Target, the HTH-type transcriptional regulator MgrA from Bacteroidota: MASIEKDLKRTFPDSKHKLVVNLTHTSNWIKNRYTEFLKSYDISTQQMNILRISRAEGDWSPMNTVKELMIEKAPNATRIADKLVTKGLIERSRSQEDRRVVFIKITQKGLDLLKEFDIAHEKSLFRFTDNITDKEAELVSNILDRLRE

Starting minibinder: MSGELRRLGEEALEAEEALSPGASREELERVARRLRRAIREHSKALDRSTDPREAREIEKMLHQLNKAYLAVRGRLTGNPSDGFDAADDVALKQ

The structures and binding changes described here are all computational predictions, not experimental observations.

What happens when binder Arg40 is changed to Met?

Prediction: The variant ranks worse than the starting design. Arg40, on the binder's second helix, forms a salt bridge with target Glu68, and with Met there the binder cannot be placed reliably. Met is long but nonpolar, so the likely cost is leaving that carboxylate without its polar partner.

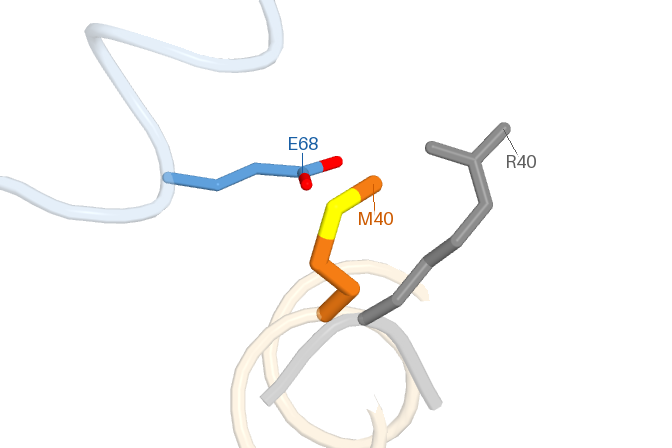
Arg40 to Met overlaid on the earlier pose near target Glu68, with the old side chain gray, the new one orange and target residues blue. Dashes in these pictures mark polar contacts in a single prediction; the discussion ignores those that don't recur across predictions.

How does the binder fare with Asn66 to Phe?

Prediction: Computed binding goes down. Asn66, on the third helix, rests against target Leu69 and Ile71. Those nonpolar neighbours might seem to suit Phe, but the variant has no dependable binding arrangement. The ring may be too bulky for the space that the small amide occupies.

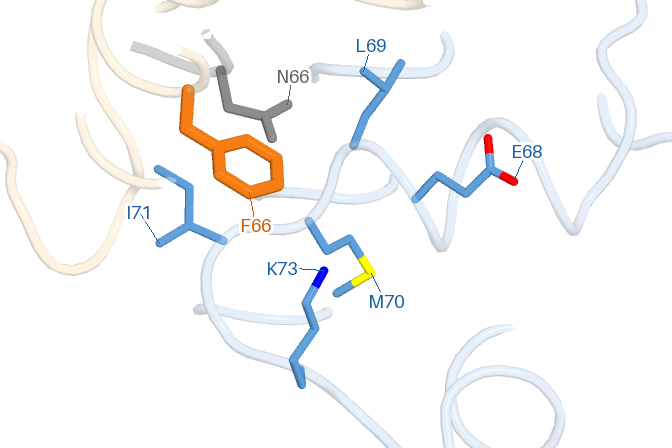
Asn66 to Phe, with target Glu68, Leu69, Met70, Ile71 and Lys73.

What is the effect of Pro80 to Arg together with Lys93 to Tyr, both on the binder's fourth helix?

Prediction: The pair is predicted to be damaging. Pro80 lies against target Glu122, while Lys93 has no lasting contact with the target. Arg could in principle pair with the glutamate, but the modelled complex is too uncertain to show this or to separate the two substitutions.

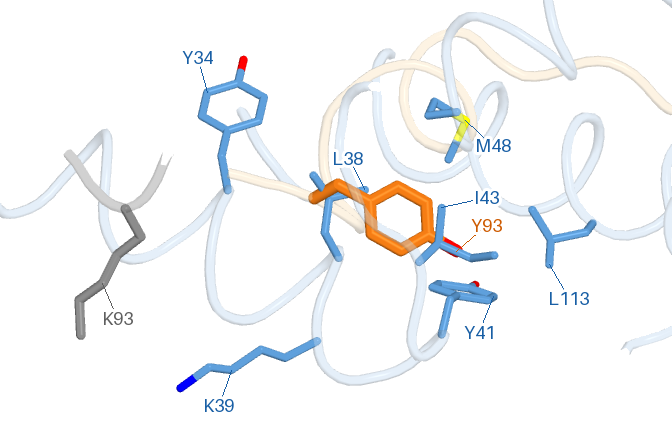
Lys93 to Tyr overlaid on the earlier pose, with target Tyr34, Leu38, Tyr41 and Met48.

Suppose binder Pro80 to Asp is combined with Ala86 to Tyr. What follows?

Prediction: This variant ranks worse than the start, and its placement is unclear. Asp80 could put a negative charge beside target Glu122. Ala86, on the fourth helix, fits against target Thr45 and Met48 and hydrogen bonds through its backbone to target Asn49, a close approach that Tyr might obstruct. Either change could be responsible.

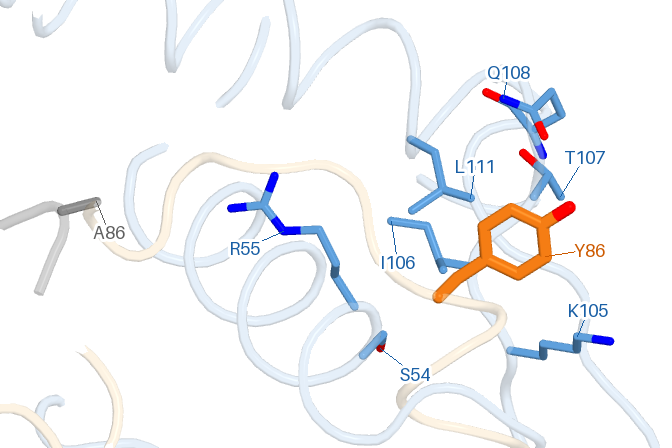
Ala86 to Tyr overlaid on the earlier pose, with target Ser54, Arg55, Ile106 and Leu111.

How do Arg73 to Glu and Gln94 to Ser affect the binder?

Prediction: Together they lower computed binding. Arg73, on the third helix, leans on target Ile53 and Ala56, whereas the terminal Gln94 has no consistent partner. Shortening an interface side chain and reversing its charge is the more plausible cause, but neither substitution is tested alone, and no trustworthy structure emerges.

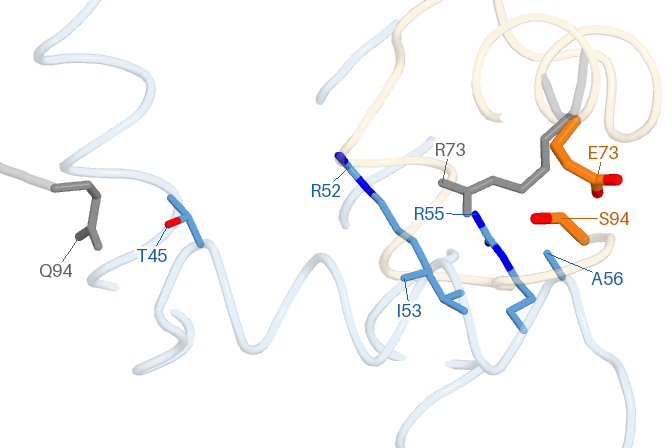
Arg73 to Glu and Gln94 to Ser overlaid on the earlier pose, with target Thr45, Arg52, Ile53, Arg55 and Ala56.

What does Asn79 to Ser do, in the loop before the binder's fourth helix?

Prediction: It is predicted to be damaging. Asn79 only grazes target Arg55 and Asp118, yet with the smaller polar Ser the binder's position becomes doubtful. Such light contacts do not explain the result.

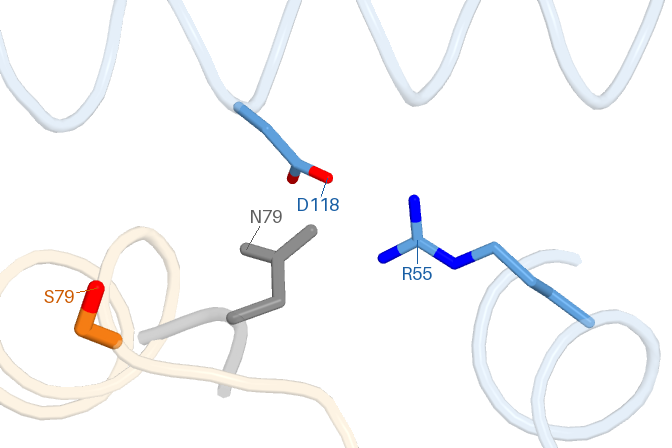
Asn79 to Ser overlaid on the earlier pose, with target Arg55 and Asp118.

Where does a binder with Asn79 to Trp and Asp85 to Tyr rank?

Prediction: It ranks worse than the start. Asp85, on the fourth helix, hydrogen bonds to target Asn49 and touches Ile71, but also sits near the like charge of target Glu72. Tyr would remove that repulsion, although large rings at both binder positions may be hard to accommodate. The new contacts cannot be read with confidence.

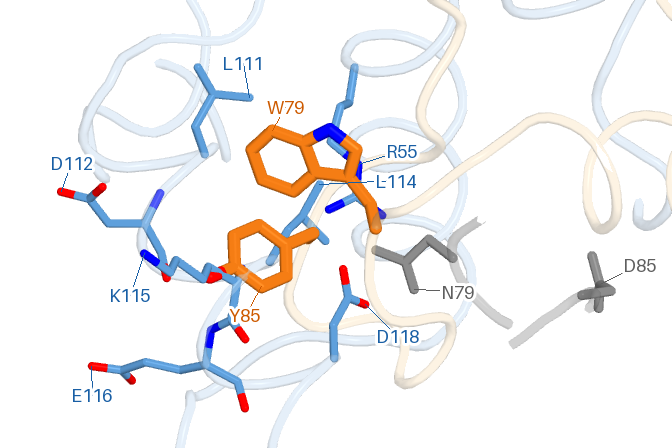
Asn79 to Trp and Asp85 to Tyr overlaid on the earlier pose, with target Arg55, Leu114, Lys115 and Asp118.

What about binder Asn79 to Asp with Val90 to His?

Prediction: Computed binding goes down, and the starting design remains the running best. Asp79 would add a charge near both Arg55 and Asp118 of the target. On the fourth helix, His replaces a nonpolar side chain that rests on target Tyr34. Repulsion or lost packing could contribute, but the complex is too poorly defined to tell.

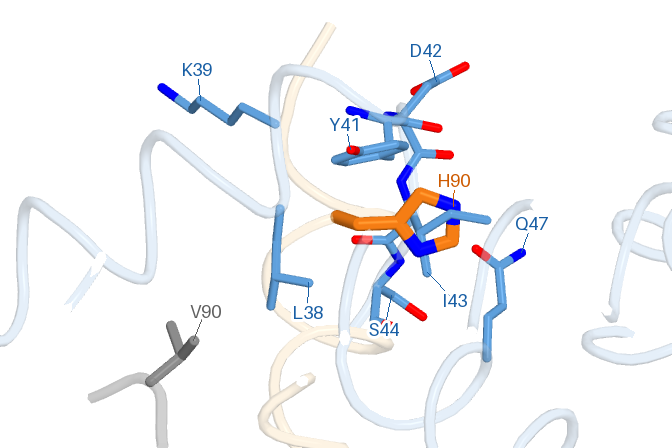
Val90 to His overlaid on the earlier pose, with target Leu38, Tyr41, Ile43 and Gln47.

What happens when binder Arg40 is changed to His?

Prediction: The variant ranks far better and becomes the running best, so His40 is carried forward. A hydrogen bond to target Glu68 replaces the salt bridge, and the binder shifts. Binder Ile39 now meets target Leu69, binder His63 meets target Ile71, and binder Asn66 hydrogen bonds to the backbone of target Met70. In exchange, the fourth helix gives up hydrogen bonds to target Arg52 and Asn49 and the contact of its Ala86 with target Thr45. Unlike Met, His offers Glu68 a polar partner, and being shorter than Arg it may let the neighbouring residues settle closer.

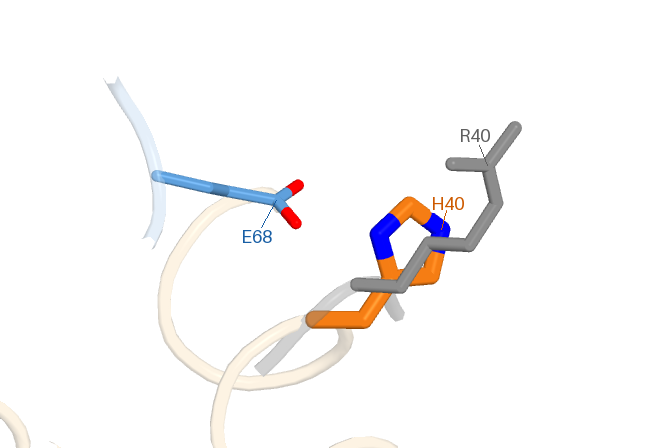
Arg40 to His, with target Glu68.

How does this binder respond to Arg73 to Tyr plus Lys93 to His?

Prediction: Computed binding falls sharply. In the running best, Arg73 lies against target Ala56 and hydrogen bonds to its backbone, while Lys93 merely brushes target Glu72. A rigid Tyr may be unable to reproduce the arginine's bond, though the variant has no settled placement and His93 could share the blame.

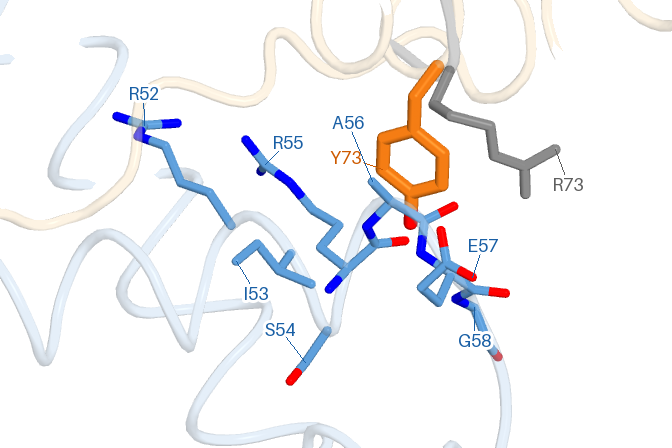
Arg73 to Tyr overlaid on the earlier pose, with target Arg52 through Gly58.

What results from pairing binder Arg36 to Ala with Leu62 to Ile?

Prediction: The pair ranks far worse than the running best and yields no reliable complex. Arg36, on the second helix, now forms a salt bridge with target Glu68 and lies along target Leu69. Ala has neither the charge nor the reach for that role. Binder Leu62 only skims target Lys73, so it seems the less likely cause.

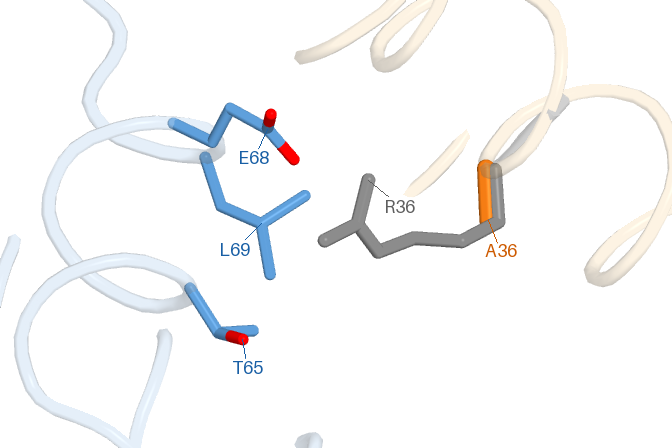
Arg36 to Ala overlaid on the earlier pose, with target Thr65, Glu68 and Leu69.

How do Asn79 to His and Ser81 to Gly work out in the binder?

Prediction: They are predicted to be very damaging. In the running best, Asn79 rests on target Arg55 and hydrogen bonds to it, and Ser81 hydrogen bonds to target Asp118. Gly removes the hydroxyl and may loosen the start of the fourth helix, while His may not match the amide's geometry. The variant's structure is too uncertain to distinguish these effects.

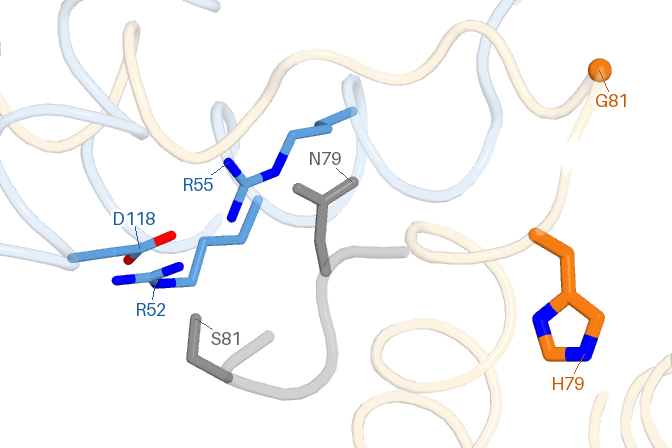
Asn79 to His and Ser81 to Gly overlaid on the earlier pose, with target Arg52, Arg55 and Asp118.

What does binder Arg36 to Ala do by itself?

Prediction: Computed binding drops steeply, and the binder has no well-defined seat on the target. This substitution is therefore enough for a large loss without any change at binder Leu62. The arginine's salt bridge to target Glu68, its packing against Leu69, or both probably help hold the second helix in place.

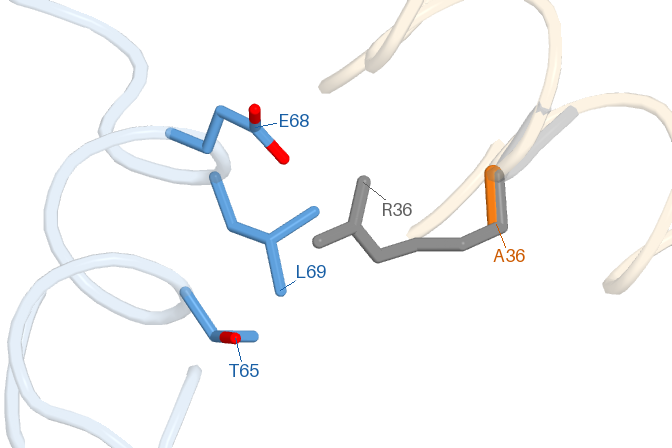
Arg36 to Ala as a single substitution, overlaid on the earlier pose with target Thr65, Glu68 and Leu69.

How does binder Arg73 to Met compare with the running best?

Prediction: It ranks far worse, with no convincing bound arrangement. Met keeps a long, flexible side chain, but that side chain has no charge and cannot donate a hydrogen bond to the backbone of target Ala56. This suggests that the arginine's charged tip matters, which also fits the variants containing Glu or Tyr here.

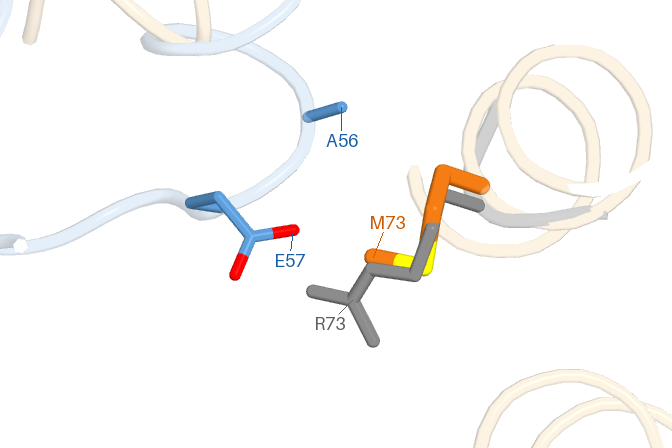
Arg73 to Met overlaid on the earlier pose, with target Ala56 and Glu57.

What follows from Tyr69 to Phe on the binder's third helix and Leu92 to Phe on its fourth?

Prediction: Computed binding goes down by a wide margin. Phe69 still lies against target Leu69 but lacks the hydroxyl that bonds to target Glu57. Leu92 touches target Thr45, whereas Phe92 meets target Lys31. The binder shifts: its Ser81 and Phe84 gain contacts around target Arg52 and Arg55, but its Ile39 and Asn66 leave target Leu69, and its His63 leaves target Ile71. The trade appears to be a poor one, though either substitution might drive it.

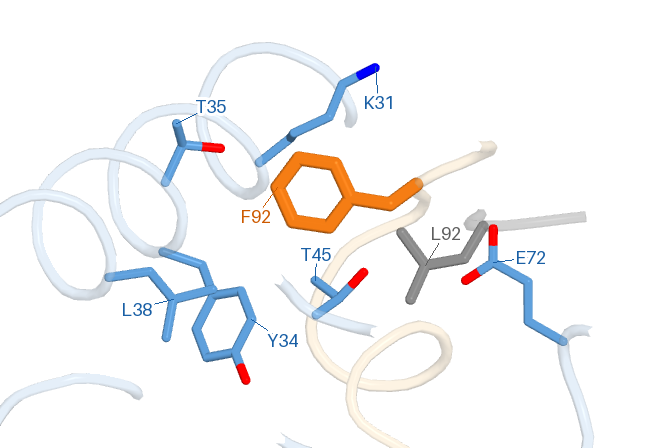
Leu92 to Phe, with the old binder laid onto the new pose, beside target Lys31, Tyr34, Thr35 and Thr45.

What is the effect of Asp88 to Leu and Lys93 to Phe, both on the binder's fourth helix?

Prediction: The pair is predicted to be highly advantageous, and both join His40 in the new running best. Asp88 has no stable target contact and Lys93 hardly reaches target Glu72. In their place, Leu88 sits against target Tyr34 and Phe126, and Phe93 nestles among target Lys31, Tyr34, Thr35 and Thr45. Binder Asp85 gains a hydrogen bond to target Tyr34, binder Asp89 and Gln94 reach target Ile71, and binder Asp82 is no longer close to the like charge of target Asp118. Covering the nonpolar surface around Tyr34 probably explains the gain, but neither substitution can be credited alone.

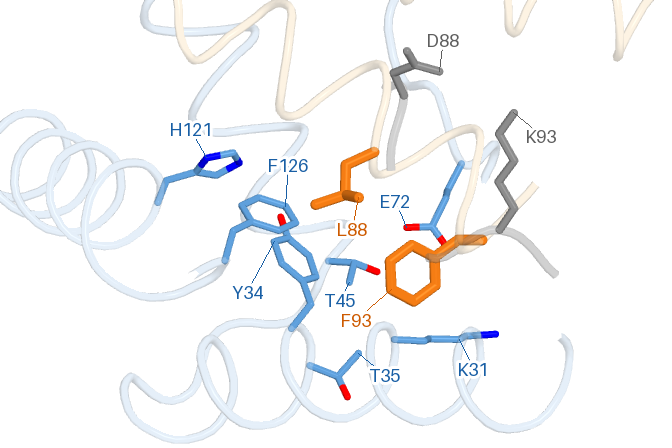
Asp88 to Leu and Lys93 to Phe, with target Lys31, Tyr34, Thr35, Thr45 and Phe126.

How does this binder fare with Arg36 to His and Leu70 to Phe?

Prediction: It ranks far worse than the running best, and neither substitution is kept. His36 makes only glancing contact with target Thr65, Glu68 and Leu69, losing the salt bridge. On the third helix, Phe70 keeps the leucine's contact with target Ile53 and adds Ala56. Despite some gains elsewhere, binder Asn66 loses its packing against target Leu69 and its hydrogen bonds to the backbone of target Glu68 and Met70. Losing Arg36 is a likely cause, given the Ala result, but the larger Phe70 may contribute.

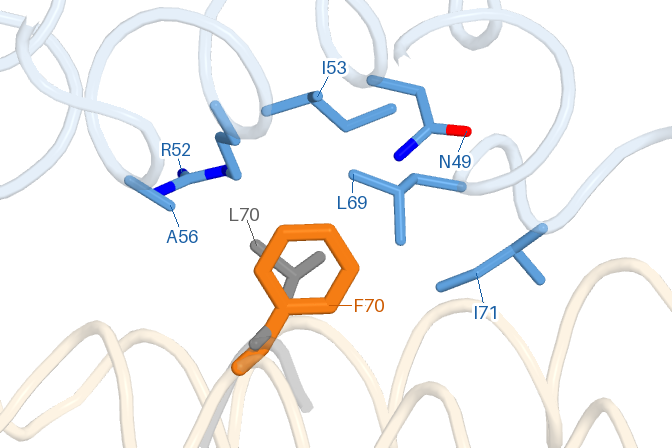
Leu70 to Phe, with target Asn49, Arg52, Ile53, Ala56, Leu69 and Ile71.

The best design overall carries Arg40 to His, Asp88 to Leu and Lys93 to Phe. It ranks far better than the start, and its interface is predicted with confidence.

Its sequence: MSGELRRLGEEALEAEEALSPGASREELERVARRLRRAIHEHSKALDRSTDPREAREIEKMLHQLNKAYLAVRGRLTGNPSDGFDAALDVALFQ

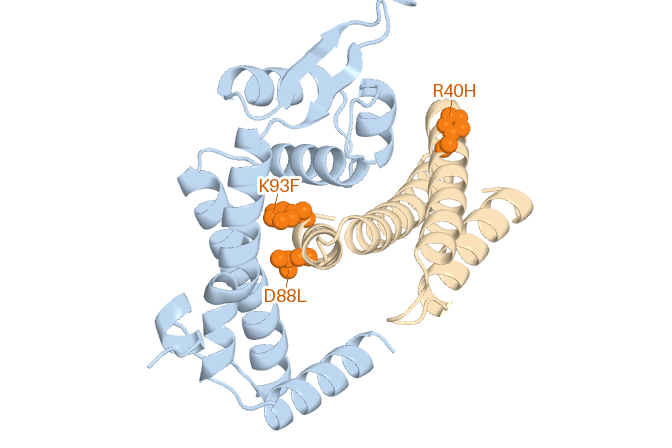
The whole final complex, with the target pale blue, the binder pale orange and the side chains that differ from the start as orange spheres.

Around target Glu68, Leu69 and Ile71, the predictions favor polar binder side chains of the appropriate length: a long, positive Arg at 36, a compact hydrogen-bonding His at 40, and a small Asn at 66 that can bond to the target backbone. Near target Ala56 and Glu57 they favor Arg at binder position 73 and, less certainly, the hydroxyl of Tyr69. Target Arg52, Arg55 and Asp118 are met by small polar or acidic residues, namely binder Asn79, Ser81, Asp82 and Asp85.

The surface around target Tyr34 and Phe126 appears to want nonpolar side chains, supplied by Leu at binder position 88 together with Phe at 93. A ring at 93 is no guarantee, since Tyr and His there rank worse alongside other substitutions.

The predictions argue against replacing binder Arg36 or Arg73, and against Met at 40, Phe at 66 or Ser at 79. Overall, they favor preserving the polar contacts and adding hydrophobic groups where binder side chains lie near nonpolar target surface but make little contact with it.